Client: The target is a bacterial DUF6908 domain-containing protein, possibly just one domain of it.

Target sequence: MMKLYQAFATDLNQLLNSARAVRITVPGYMPLSVEEIGSSGDGYRLVSLCHYGEQNGDLMRDPDIVFLFHNLPDGAAAEPVSFRNDYLGIVQEVYRYDETGRRTHVVPSLKQELKEFARAWLATLREQGFFARTAVREILSP

Starting minibinder: MLDEEDLKKLKKILQKYKKKLRKIKKQGKKNKKASKEIRYLGMIIFQLIFAIDSNKRKWVPLD

This is the structural model for those sequences.
């Protein structure tokens, strides 16, 4: 579990490459955005990994997975905590928070399934060339 | 949370993509375009199964 979340953090930090938001383009695939988008209800850094399509001029997330970063003694770890697909009309959250920002509930099956999806997706992105030096990178926020 | 109509719609879409994937695999094409489409369909199918199973998921309190 922790090794997988640490691998996610390594991959996301590699894609960001010290920027706070980037867009990465590989010919033949949807553009990929990696963006810091704020903090969770309990104050942890959130980073979005998102493929964008387009429908009638509107940007469509296909999909968007948000990762929550943990600060561990032995390094950063990133846990996938939400899933969104605008074409399918789906938004799903792993955690529920109260009005003070405290986590109150988890969906254990979603937590497990989403990490399996995130692992497969990041492996696919690597095979497609999104981590390669030849990918076109645009810094959206330094 | 999906209602019954949305769930039926997603299951129909899932079956369409499953049939499409089986057809491409039976054609036996091993070029770059076919590999790309197989991977794309696999990711969509995964997302659809993922969404369909959402109605069976349970919130568990954190202590």
């Amino acid at each position: 579990m922790m090794k997988l979340y640490q691998a996610f953090a390594t991959d996301l930090n590699q894609l960001l490459n010290s920027a706070r938001a980037v867009r990465i383009t590989v010919p033949g695939y949807m553009p990929l955005s990696v963006e810091e988008i704020g903090s969770s209800g309990d104050g942890y850094r959130l980073v979005s990994l998102c493929h964008y399509g387009e429908q009638n001029g509107d940007l469509m997330r296909d999909p968007d997975i948000v990762f929550l970063f943990h600060n561990l003694p032995d390094g950063a770890a990133a846990e996938p905590v939400s899933f969104r697909n605008d074409y399918l009309g789906i938004v799903q959250e792993v955690y529920r928070y109260d009005e003070t920002g405290r986590r109150t509930h988890v969906v254990p099956s979603l937590k497990q399934e989403l990490k399996e999806f995130a692992r497969a997706w990041l492996a696919t992105l690597r095979e497609q060339g999104f981590f390669a030096r030849t990918a076109v990178r645009e810094i959206l926020s330094p | 949370m999906l209602d019954e109509e949305d769930l039926k719609k997603l299951k129909k879409i899932l079956q369409k993509y499953k049939k499409k994937l089986r057809k491409i695999k039976k054609q036996g094409k091993k070029n770059k375009k076919a590999s790309k489409e197989i991977r794309y369909l696999g990711m969509i199918i995964f997302q659809l199964i993922f969404a369909i199973d959402s109605n069976k998921r349970k919130w568990v309190p954190l202590d």

Consultant: Every structure and outcome here is a computed prediction, with nothing measured in a lab.

Client: Is the predicted effect of methionine in place of the binder's Phe46 on affinity positive, negative, or null?

Consultant: Positive. Position 46 lies in the binder's second helix, where phenylalanine rests against Glu116 and Phe117 on a target helix. Methionine keeps both partners, so the contacts alone don't explain the gain. A flexible hydrophobic chain may settle against that surface more easily than a rigid ring. Met46 is carried forward in the running best.

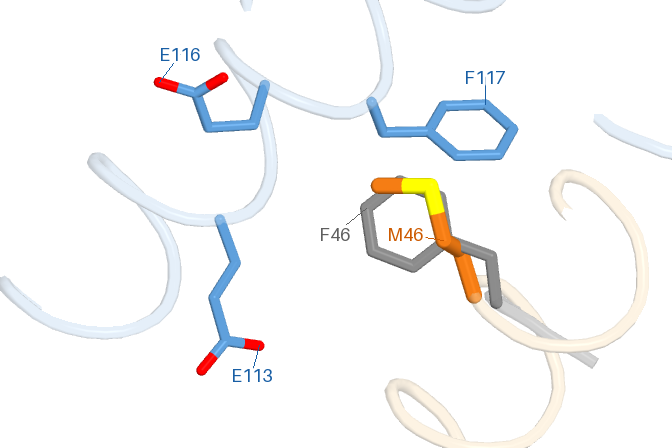
Methionine in place of Phe46 beside target Glu113, Glu116 and Phe117, with the old side chain gray, the new one orange and the target's residues blue. Each close-up shows one of several predicted models, with close polar atoms joined by dashes; only those that persist from model to model count as bonds in the text.

Client: Would the binder be expected to bind better or worse with isoleucine in place of its Val60?

Consultant: Neither, it should be similar. In the binder's C-terminal loop, either residue touches target Pro108 and forms a backbone-to-backbone hydrogen bond with target Val106. That bond needs no particular side chain, and the extra carbon finds no new partner. Val60 stays.

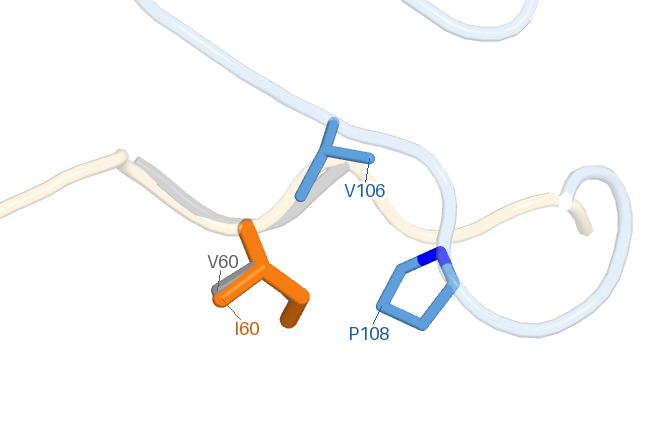
Isoleucine in place of Val60, with target Val106 and Pro108.

Client: Consider lysine in place of the binder's Arg57. Does it raise, lower, or preserve predicted binding?

Consultant: It lowers it. From the same loop, arginine hydrogen-bonds to the target's Gln92 and Ser109, lies against Val107 and Leu110, and forms a salt bridge with Glu113. Lysine keeps the salt bridge and touches Ser109, but loses the rest.

Contacts shift elsewhere too: binder Phe50 loses its backbone hydrogen bond to target Gln92, binder Leu48 replaces Ala51 against target Leu88, and binder Lys36 meets target Tyr29. Positive charge alone seems insufficient, probably because arginine's broad, flat tip can serve several partners at once. Arg57 stays.

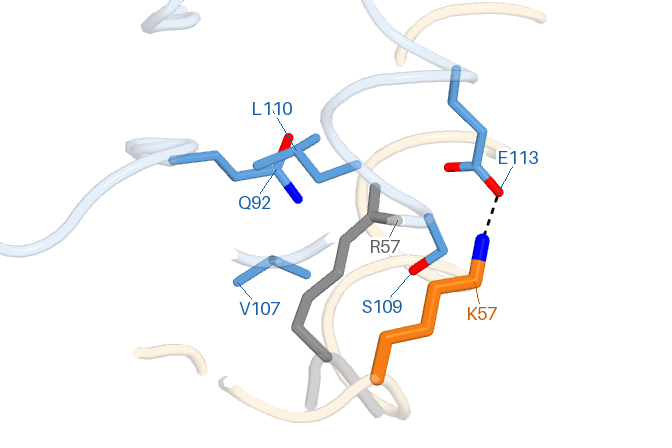
Lysine in place of Arg57, with target Gln92, Val107, Ser109, Leu110 and Glu113.

Client: Is the target predicted to be bound less tightly with proline in place of the binder's Trp59?

Consultant: Yes, less tightly. This loop tryptophan spreads over two stretches of the target, Glu93 to Arg96 and His105 to Val107. The much smaller proline reaches only Arg96, His105 and Val107, and binder Leu48 again takes over from Ala51 at target Leu88. The lost coverage plausibly matters in this design, and the running best keeps Trp59.

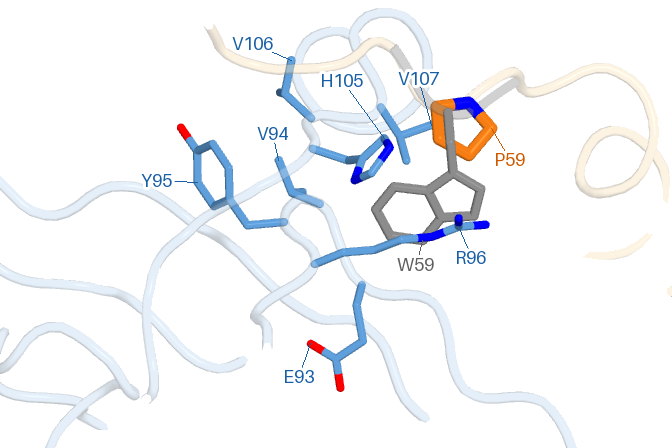
Proline in place of Trp59, with target Glu93 to Arg96 and His105 to Val107.

Client: With leucine in place of the binder's Met43, does predicted binding go down?

Consultant: No, it goes up instead. Methionine, in the second helix, contacts the target's Phe117 and Trp121. Leucine holds both and adds Ala120 and Thr124, although binder Arg39 loses its own contact with Thr124. The branched side chain seems to fill this largely hydrophobic face of the target helix more completely. Leu43 joins Met46 in the running best.

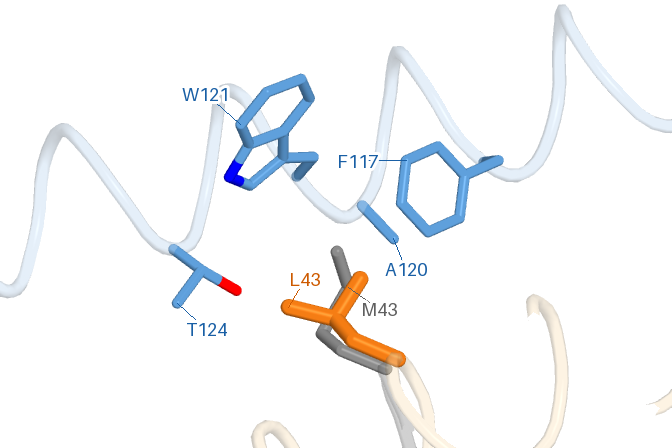
Leucine in place of Met43, with target Phe117, Ala120, Trp121 and Thr124.

Client: What about isoleucine in place of the binder's Phe50: is the computed effect positive, negative, or null?

Consultant: Positive, and large. Phenylalanine reaches from the second helix to Phe83 on a target strand and to Glu113, Leu114 and Phe117 on the target helix. Isoleucine keeps only Phe83 and Glu113, along with the backbone hydrogen bond to target Gln92.

The mutant thus improves while touching less, which the contacts don't explain. One possibility is that the ring is too bulky here, and a compact hydrophobic residue lets the whole helix sit more comfortably. Ile50 is carried forward.

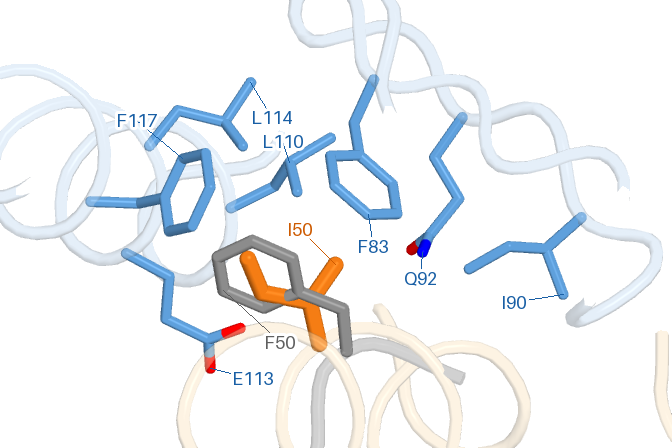
Isoleucine in place of Phe50, with target residues including Phe83, Gln92, Glu113, Leu114 and Phe117.

Client: Should binding be better or worse with alanine in place of the binder's Lys58?

Consultant: Neither, it is predicted to be similar. This loop position only grazes the target's Val106, Val107 and Pro108, whichever residue occupies it. Lysine's length and charge appear to contribute little to the interface. The running best keeps Lys58.

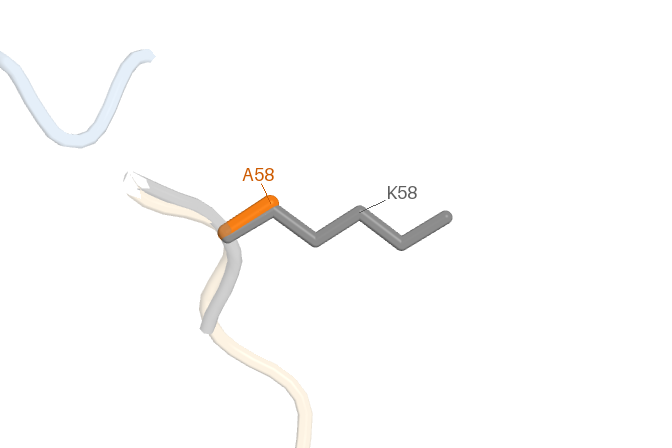
Alanine in place of Lys58, with no target residue near enough to be drawn.

Client: Consider proline in place of the binder's Trp59 again, now alongside Leu43 and Ile50. Does it raise, lower, or preserve modelled binding?

Consultant: This time it preserves it. Proline still touches the target's Arg96, His105 and Val107, while giving up tryptophan's contacts with Val94, Tyr95 and Val106. That is nearly the same local loss as before, so it cannot explain the different outcome. Perhaps the improved helix makes the binder less dependent on this part of the loop. A mutation's cost can depend on the design around it. With no gain, Trp59 stays.

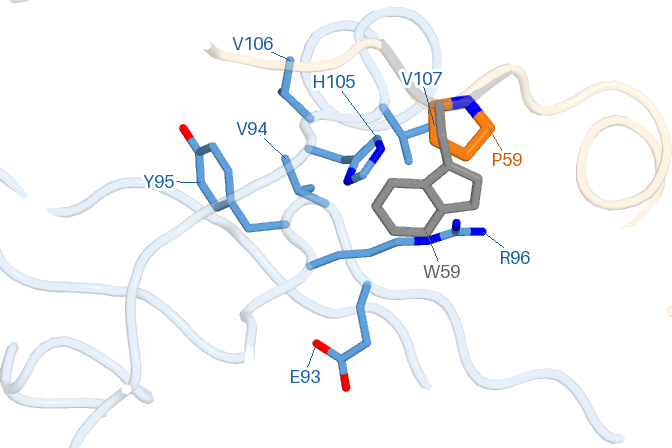
Proline in place of Trp59 in the binder carrying Leu43 and Ile50, with target Glu93 to Arg96 and His105 to Val107.

Client: Do the predictions have the target bound less tightly with isoleucine in place of the binder's Leu62?

Consultant: No, about equally tightly. Near the binder's C-terminus, both residues lie along target Arg103 to Val106 and make a backbone-to-backbone hydrogen bond with Thr104. Isoleucine also reaches target Tyr95, without evident benefit. Either hydrophobic shape seems adequate, and Leu62 stays.

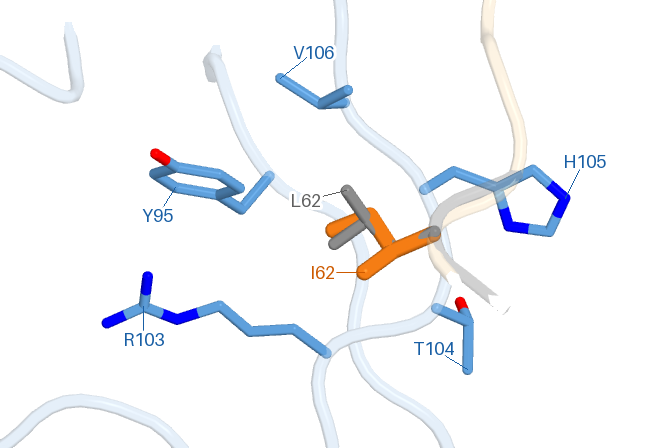
Isoleucine in place of Leu62, with target Tyr95 and Arg103 to Val106.

Client: With isoleucine in place of the binder's Val60, now on the current running best, does predicted binding go down?

Consultant: No, it stays level. The backbone bond to target Val106 and the contact with target Pro108 both persist. In either setting, valine appears to supply all the bulk this spot can use, so it remains.

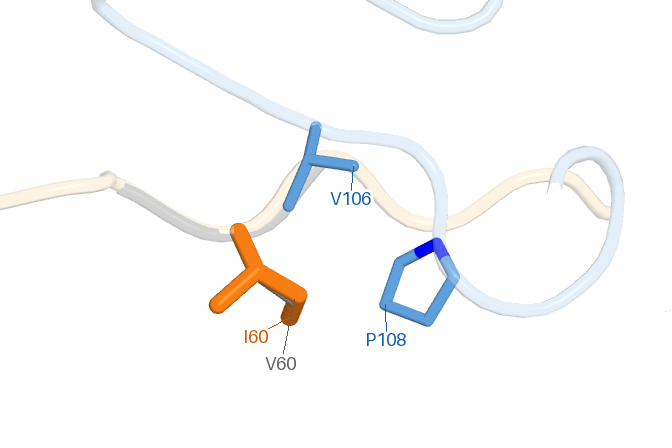
Isoleucine in place of Val60 in the binder carrying Leu43 and Ile50, with target Val106 and Pro108.

Client: Is the modelled effect of asparagine in place of the binder's Asp53 positive, negative, or null?

Consultant: Null. Aspartate, in the second helix, sits against target Glu113, putting two negative charges close together. Asparagine removes that pairing and hydrogen-bonds to the glutamate. This looks like better chemistry, but the repulsion may be mild to begin with, perhaps because binder Arg57 already pairs with Glu113. Asp53 stays.

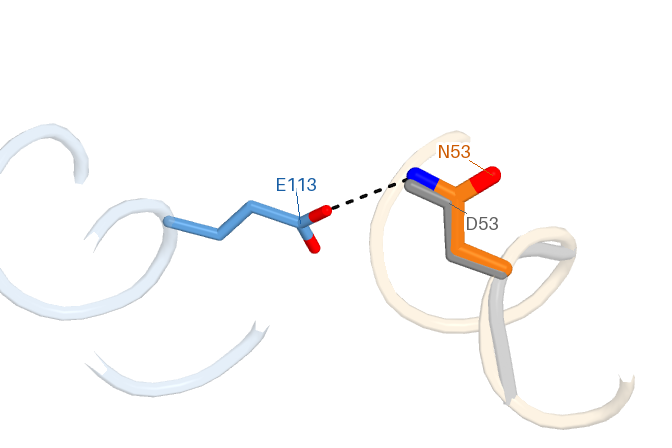
Asparagine in place of Asp53, with target Glu113.

Client: Would you expect better or worse binding with lysine in place of the binder's Arg39?

Consultant: Neither, the prediction is much the same. Arginine, earlier in the second helix, forms a salt bridge with target Glu127. Lysine keeps the bridge and also rests against that glutamate. Unlike Arg57, this arginine has no wider network to lose, which may be why lysine can stand in. Arg39 is retained.

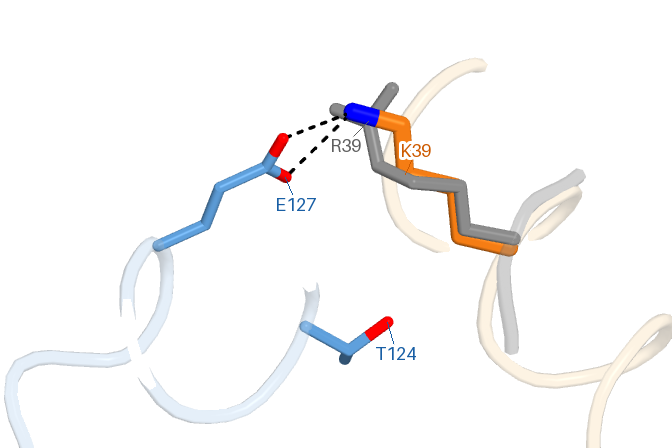
Lysine in place of Arg39, with target Thr124 and Glu127.

Client: Consider lysine in place of the binder's Asp53. Does it raise, lower, or preserve computed affinity?

Consultant: It preserves it. Reversing the charge turns the like-charge encounter with target Glu113 into a salt bridge, yet brings no clear gain. Negative, neutral and positive residues all fare alike here, possibly because water screens the interaction. Asp53 stays.

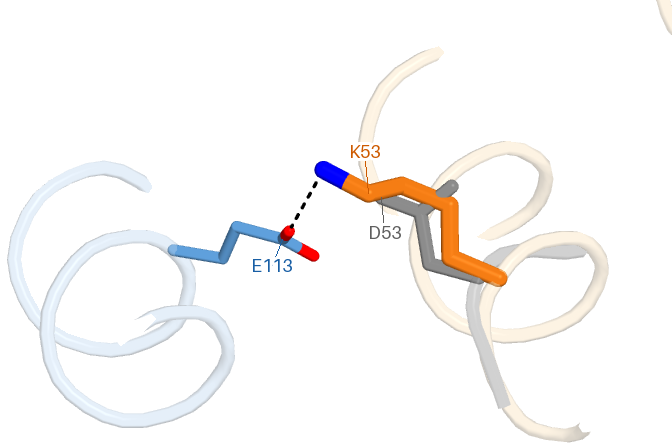
Lysine in place of Asp53, with target Glu113.

Client: Is the target expected to be held less tightly with glutamine in place of the binder's Arg39?

Consultant: No, about as tightly in the prediction. The salt bridge with target Glu127 becomes a hydrogen bond from a neutral amide. Together with the lysine mutant, this suggests that a long polar side chain is enough and the charge is optional. Arg39 remains.

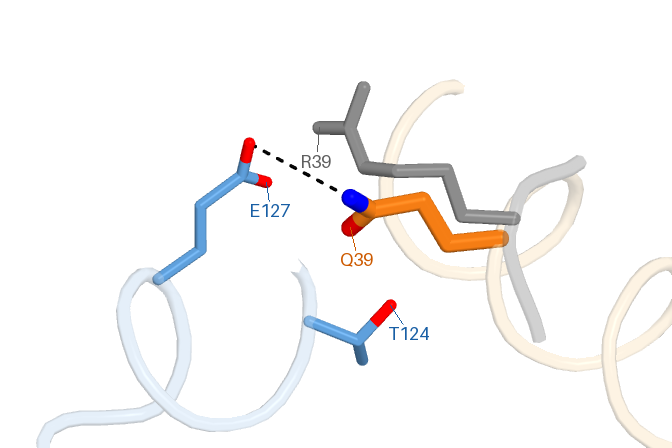
Glutamine in place of Arg39, with target Thr124 and Glu127.

Client: With lysine in place of the binder's Ser54, does modelled binding go down?

Consultant: No, it holds level. Serine, late in the second helix, touches Gln92 on a target strand, and lysine does the same. The longer chain finds no acidic partner and presumably extends into water. Ser54 stays.

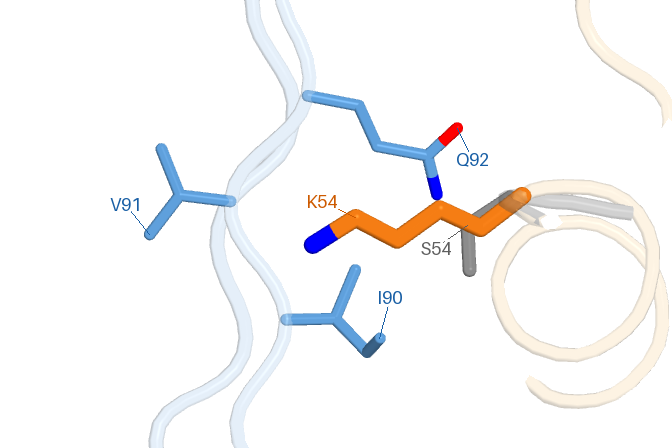
Lysine in place of Ser54, with target Ile90, Val91 and Gln92.

Client: Is the predicted effect of methionine in place of the binder's Leu2 positive, negative, or null?

Consultant: Null. Leucine, in the binder's N-terminal loop, leans on target Ile90, whereas methionine makes no consistent contact with the target. Losing that hydrophobic contact has no evident cost, so it is probably peripheral. Leu2 stays.

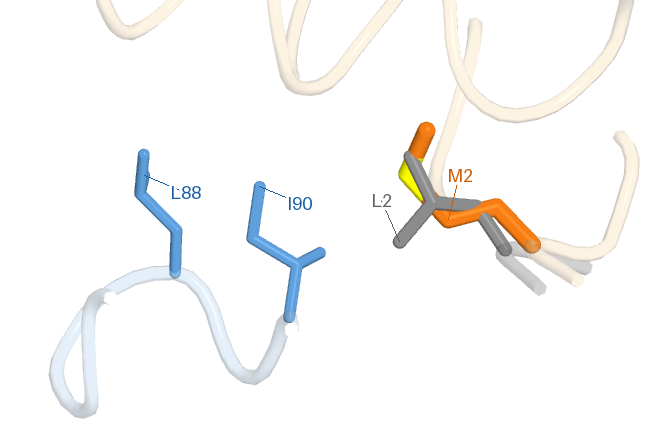
Methionine in place of Leu2, with target Leu88 and Ile90.

Client: Which design is best overall?

Consultant: The one with leucine in place of Met43, methionine in place of Phe46 and isoleucine in place of Phe50. It is predicted to bind far better than the starting design, with a confidently modelled interface.

Its sequence: MLDEEDLKKLKKILQKYKKKLRKIKKQGKKNKKASKEIRYLGLIIMQLIIAIDSNKRKWVPLD

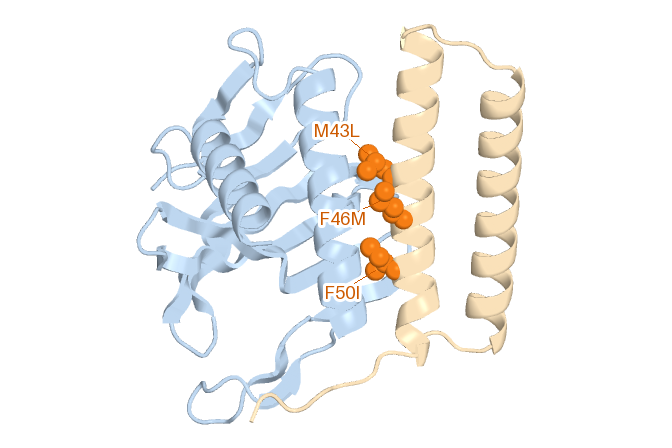
The whole final complex, with the target pale blue, the binder pale orange and the side chains that differ from the start as orange spheres.

Client: What does this target want from a binder?

Consultant: The predictions favor nonaromatic hydrophobic side chains along the helix facing the target's Phe83, Phe117 and Trp121: leucine at binder position 43, methionine at 46 and, above all, isoleucine at 50. Between them, binder Gln47 contacts target Pro63, Phe83 and Phe117 and hydrogen-bonds to Asn85, though no mutant tests it.

In the binder's loop, they favor arginine at 57, linking the target's Gln92, Ser109 and Glu113. Binder positions 60 and 62 make backbone bonds to target Val106 and Thr104, and both accept isoleucine. Tryptophan is the safer choice at 59, although its advantage over proline disappears with the improved helix.

They argue against phenylalanine at 46 or 50 and lysine at 57, while the mutations tried at 2, 39, 53, 54 and 58 make little difference. Avoid adding contacts or salt bridges for their own sake, since the predicted gains seem to come from how well the hydrophobic side chains fit.